# Designing a nanobody against a DUF3237 family protein

A phenylalanine on a loop, flanked by a glutamate and a glycine, is the most distinctive residue of this site on a DUF3237 family protein from Pseudomonadota. Beside it, strands present a mix of hydrophobic and charged side chains. All structures and effects on binding described here come from computation, not measurement.

Target: MMFPTLDDDSARFGLRLALRLAVTLGPDEEMGACAGGLRRNYPITGGCFVGRNIRGAVIGSGADISVLRPDGICEVDALYRIRAEDGTIIVVHNHGLYDAPEFGPRGRDYLVTRPAFIAPTGQHDWLNRSLFIGTVDDIEGGVLVSCYEVHRSQAA

Starting nanobody: QVQLVESGGGLVQAGGSLRLSCTASGRTSSVYLMAWFRQAPGKERDRVSAILIFFGTTWYHDSVKGRFTISRDNAKNTVYLQMNSLKPEDTAVYYCAAADGFNPYRGRKFDYWGQGTQVTVSS

Numbering runs sequentially along each chain, without an antibody scheme. Mutations always belong to the binder, and each trial is compared with the working design, the best so far.

## Trial 1: F102L

The binder's F102, in CDR3, lies against target L38, R39, R40, L68 and C74, and its backbone hydrogen-bonds to R40. F102L is predicted to be deleterious. Leucine keeps only L68, and the backbone bonds to target Y42 instead. The smaller side chain probably cannot span this broad patch.

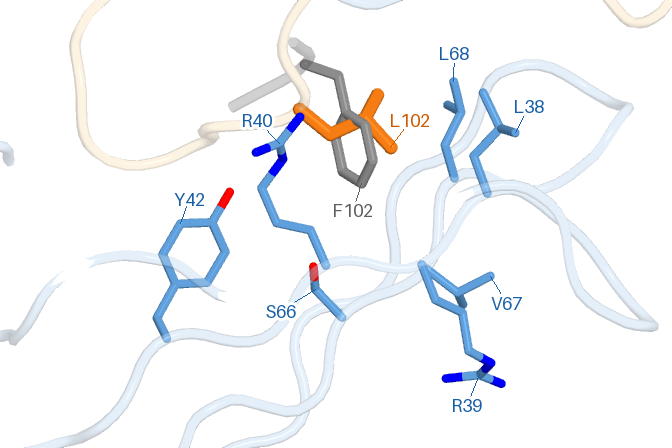
F102L near target L38, R40 and L68, with the old side chain gray, the new one orange and the target blue. Only one of the repeated predictions is pictured each time, with dashes for its possible hydrogen bonds; a bond that most other predictions lack is treated as absent in the text.

## Trial 2: L33A, F54V, G101P, N103S

Binder L33 (CDR1) touches target E102 and F103, and F54 (CDR2) touches target L38. In CDR3, G101 and N103 only graze the target. With all four mutated, the modelled interaction gets weaker. Alanine keeps target F103 and valine keeps L38, but binder R106 loses its salt bridge to target D138. Proline may constrain CDR3, though no mutation is isolated.

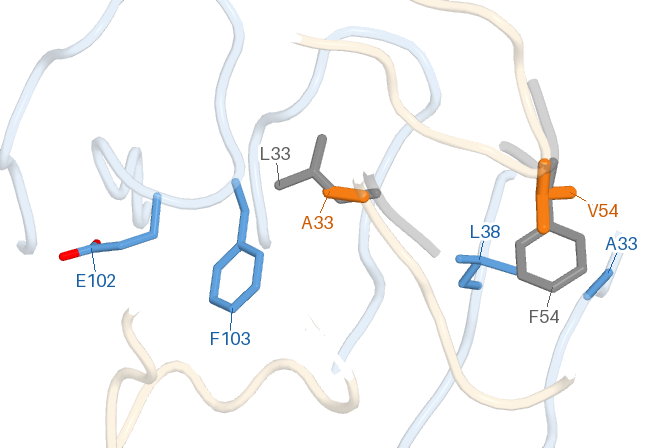
F54V and L33A with target L38, E102 and F103.

## Trial 3: Y32Q, F55I, N103D, F110V

Binder Y32 (CDR1) contacts target L38, L68 and F103, while F55 (CDR2) covers target G37, L38 and P70. In CDR3, N103 and F110 are peripheral. The combination is predicted to be strongly deleterious. No reliable pose emerges, so the cause is uncertain, although removing several aromatic rings may cost too much packing.

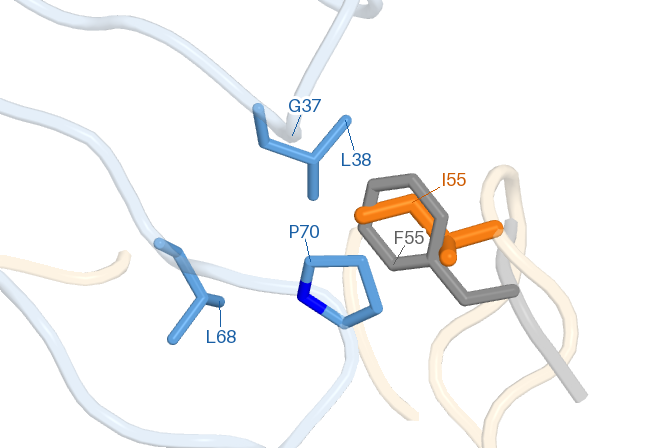
F55I with target G37, L38, L68 and P70.

## Trial 4: F110K

The binder's F110, late in CDR3, only brushes target E102. F110K is predicted to be beneficial and enters the working design. The lysine has no lasting target contact, but the pose shifts: binder A35 and F37 meet target F103, and binder W59 hydrogen-bonds to that residue's backbone. The gain seems indirect, perhaps because losing the ring lets the target loop settle differently.

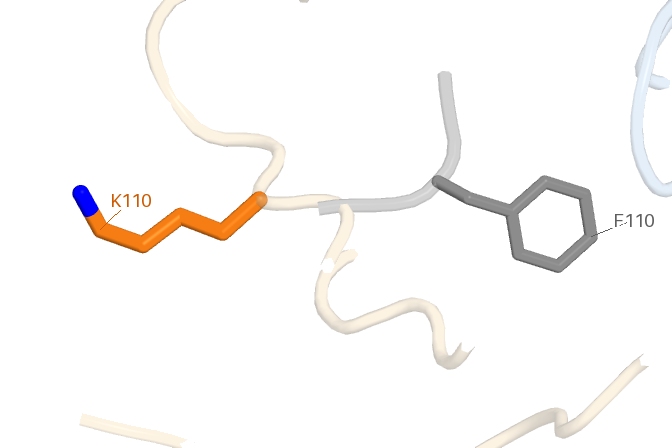
F110K, with the old binder laid onto the new pose and no target residue close enough to draw.

## Trial 5: P104E

Binder P104, in CDR3, now rests on target V76, Y98 and L111. Glutamate here weakens the modelled interaction. It hydrogen-bonds to Y98 but gives up both aliphatic neighbours. A charge probably suits this hydrophobic spot poorly, and proline may also help shape the loop.

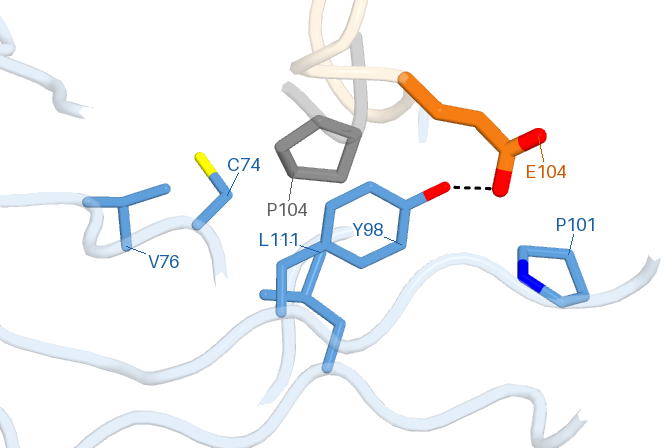
P104E with target V76, Y98 and L111.

## Trial 6: G107S

The binder's G107, in CDR3, sits at the fringe of target D138. G107S is predicted to be neutral and is not kept. Serine stays equally marginal, suggesting room for a small side chain but little for it to do.

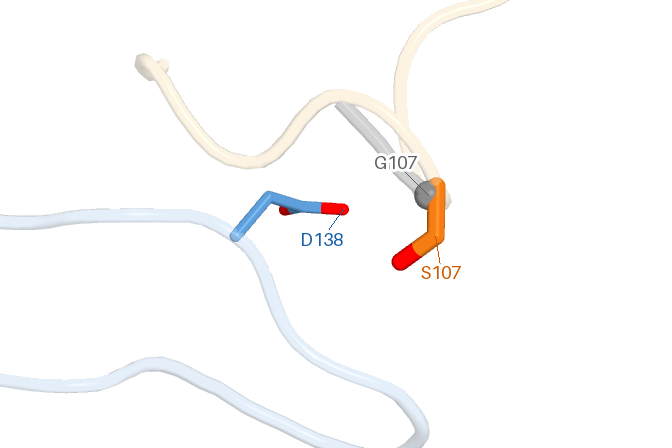
G107S beside target D138.

## Trial 7: L33Y, A35Y, T57M, Y105L

In CDR1, binder L33 and A35 touch target F103. T57 (CDR2) hydrogen-bonds to the backbone of target P70, and Y105 (CDR3) lies against target L25, Y42 and V143 while hydrogen-bonding to D64. The modelled interaction gets much weaker, and no pose can be trusted. Crowding around target F103 and lost hydrogen bonds are both plausible causes.

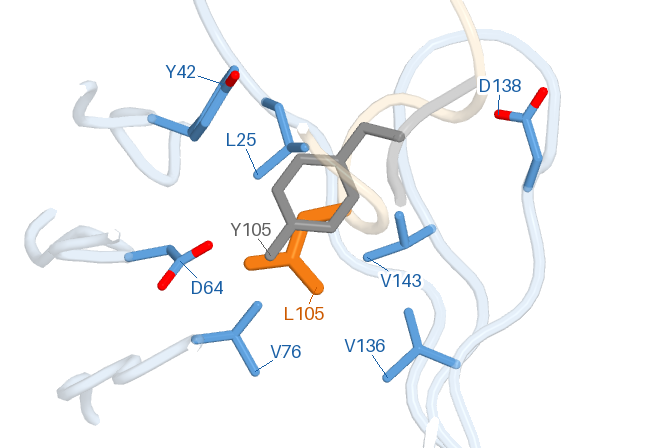
Y105L with target L25, Y42, D64 and V143.

## Trial 8: Y105F

This mutation removes only the hydroxyl of binder Y105, which bonds to target D64. The predicted effect is deleterious. Phenylalanine keeps the ring's packing and adds target V136, but cannot make the hydrogen bond. The aspartate apparently needs a polar partner among these hydrophobic neighbours.

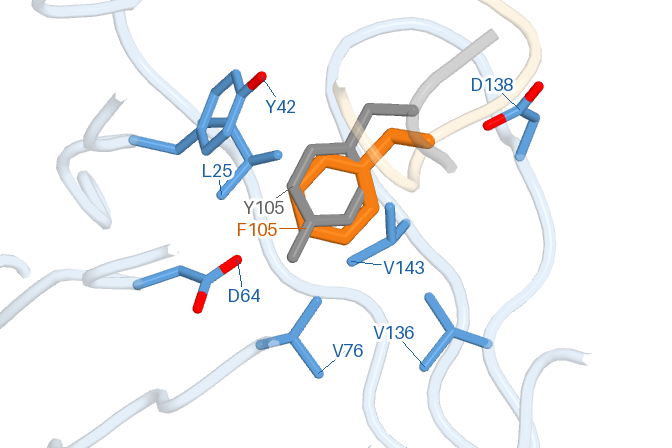
Y105F with target Y42, D64, V136 and V143.

## Trial 9: S29N, L52Q, A97V, R108G

Binder S29 (CDR1) skims target E30, L52 (CDR2) touches target P70, and A97 (CDR3) touches target F103. R108, also in CDR3, bonds to the backbone of target L25 and G26, lies along L25 and Y42, and pairs with D28. Together the mutations are predicted to be strongly deleterious. Glycine and valine make no stable target contact, and glutamine only grazes P70. The arginine is the most conspicuous loss, but its share is unknown.

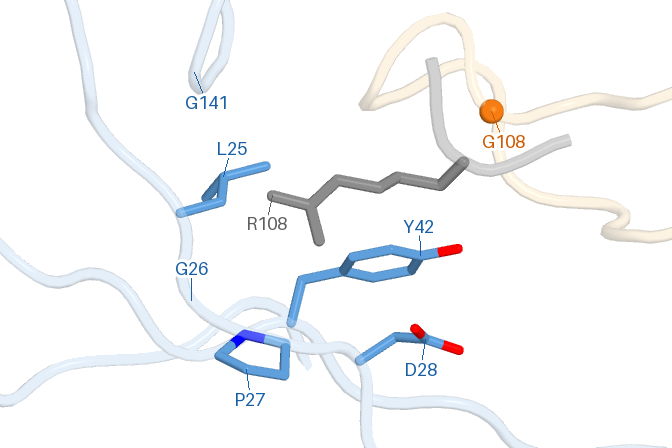
R108G with target L25, G26, D28 and Y42.

## Trial 10: L33A, F54D, R106K, D111I

Binder L33 touches target F103, F54 touches target L38, and R106 (CDR3) contacts target D138. Binder D111, late in CDR3, also touches F103 but sits near the like charge of target E102. The modelled interaction gets stronger, and all four mutations carry forward. The first three positions keep their partners, while isoleucine lies against both E102 and F103. Relief of charge repulsion is a likely contributor, though it is not tested alone.

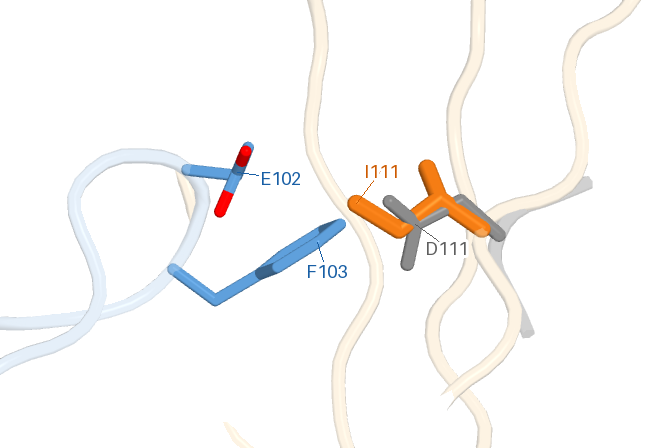
D111I with target E102 and F103.

## Trial 11: D100N

The binder's D100, in CDR3, forms a salt bridge with target R40. Removing its charge is predicted to be neutral, so aspartate stays. The new residue bonds to R40 through its backbone, which suggests the salt bridge is replaceable.

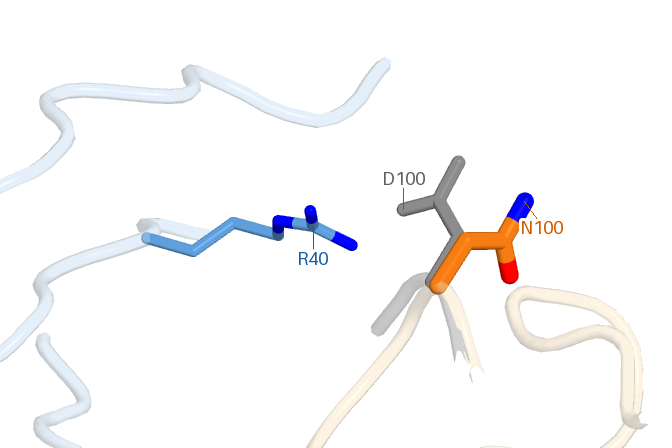
D100N beside target R40.

## Trial 12: Y32Q

Binder Y32 now leans on target L68. Glutamine leaves the modelled interaction about unchanged and is not adopted. It touches target L38 instead, so a ring seems optional here. This hints that Y32Q alone does not explain trial 3, although the background differs.

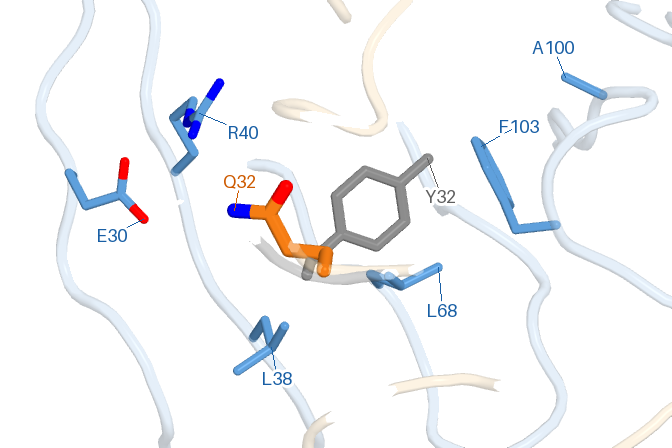
Y32Q with target L38, L68 and F103.

## Trial 13: Y32R, F55M, A97W, F102L

Binder Y32 touches target L68, F55 covers target G37, L38, R69 and P70, and A97 meets target F103. Binder F102 spans the patch around target L38, R40 and C74. This set is predicted to be strongly deleterious. Arginine gains a salt bridge to target E30 and methionine keeps the old contacts, but tryptophan trades target F103 for E102. Leucine again abandons most of its patch, and probably contributes as in trial 1.

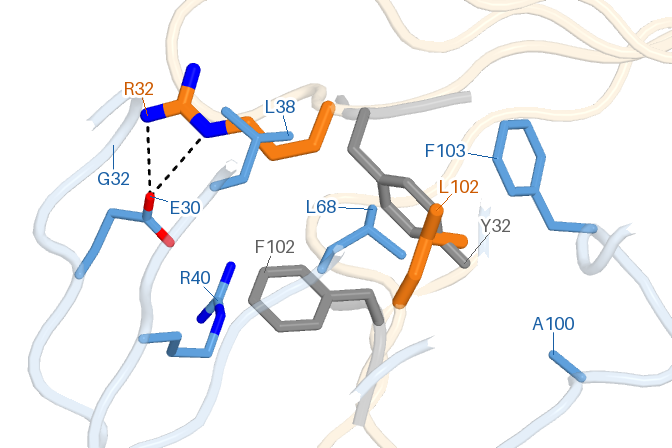
F102L and Y32R with target E30, L38, R40 and L68.

## Trial 14: W59I, D100Y, F102Y, Y105H

Binder W59 (CDR2) contacts target D71, G72, G104 and P105. In CDR3, D100 pairs with target R40, F102 covers its patch, and Y105 bonds to target D64. The mutations weaken the modelled interaction. Tyrosine at 102 adds hydrogen bonds to the target backbone and histidine keeps the D64 bond, but isoleucine retains only P105 and tyrosine at 100 finds no steady partner. Those losses may outweigh the new bonds.

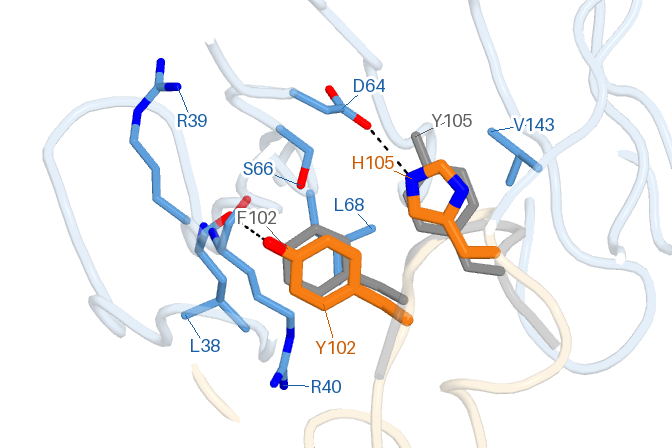
F102Y and Y105H with target L38, R40, D64 and V143.

## Trial 15: A99S

The binder's A99, in CDR3, touches target F103. A99S is predicted to be beneficial and joins the working design. Serine keeps that contact, binder Y32 also reaches F103, and binder D100 swaps its salt bridge with target R40 for a backbone hydrogen bond. The hydroxyl has no evident target partner, so a subtle loop adjustment may be responsible.

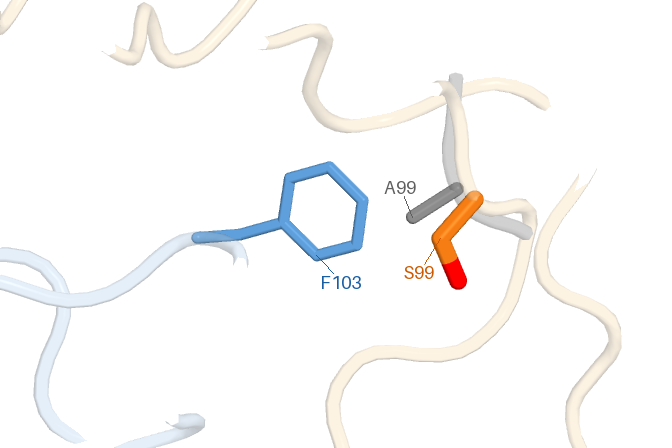
A99S beside target F103.

## Trial 16: N103S

Binder N103 now touches and hydrogen-bonds to target Y42. The prediction for N103S is neutral, and asparagine remains. Serine preserves both interactions, so either small polar side chain appears adequate.

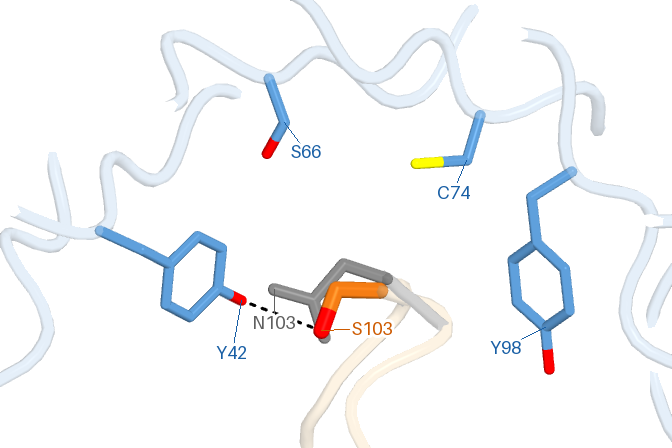
N103S with target Y42, S66 and Y98.

## Trial 17: F102M, Y105F, K109R, I111Y

All four positions lie in CDR3. Binder F102 reaches from target L38 to C74, Y105 bonds to target D64, K109 bonds to target Y98 and pairs with E102, and I111 touches target E102 and F103. The modelled interaction gets much weaker. Methionine loses C74, phenylalanine loses the D64 bond and arginine loses the salt bridge, while the new tyrosine bonds to E102. Y105F is predicted to be deleterious alone, and the other losses may compound it.

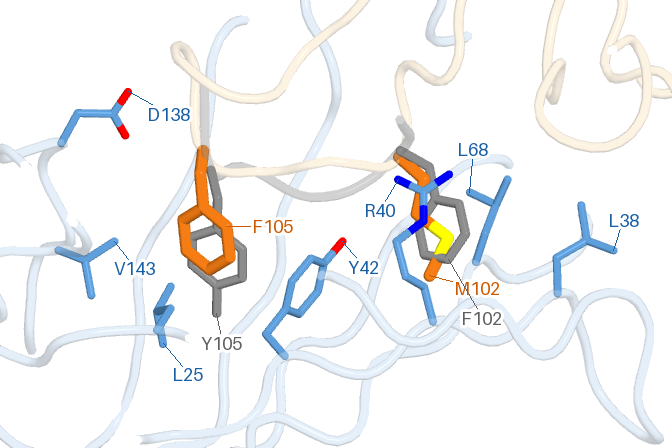
F102M and Y105F with target L25, L38, R40 and Y42.

## The final design

The best design is that of trial 15, carrying L33A, F54D, A99S, R106K, F110K and D111I. Its modelled interaction is much stronger than that of the starting nanobody, and its interface is predicted with confidence.

Final nanobody: QVQLVESGGGLVQAGGSLRLSCTASGRTSSVYAMAWFRQAPGKERDRVSAILIDFGTTWYHDSVKGRFTISRDNAKNTVYLQMNSLKPEDTAVYYCAASDGFNPYKGRKKIYWGQGTQVTVSS

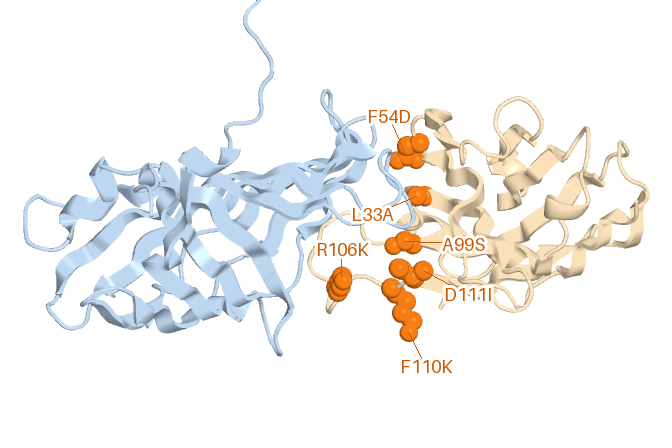
The final complex, with the target pale blue, the binder pale orange and the side chains that differ from the start as orange spheres.

## What this target wants

The predictions favor a CDR3 that lies across the target's strands, with phenylalanine at binder 102 over target L38, R40, L68 and C74, proline at 104 against target V76, Y98 and L111, and tyrosine at 105 bonding to target D64. Leucine, glutamate and phenylalanine, respectively, each weaken the modelled interaction.

Around target F103, the favored design has small residues at binder 33, 35, 97 and 99, with serine preferred to alanine at 99. Lysine is preferred to phenylalanine at 110. Bulky replacements at 33, 35 and 97 and an acid at 111, near target E102, look best avoided, though that evidence comes from combined mutations.

On similarly combined evidence, the predictions support keeping binder F55 and W59 against the target loops, R108 at the backbone of target L25 and G26, and K109 paired with target E102. Binder positions 32, 100, 103 and 107 each tolerate the polar substitution tried alone, without predicted gain.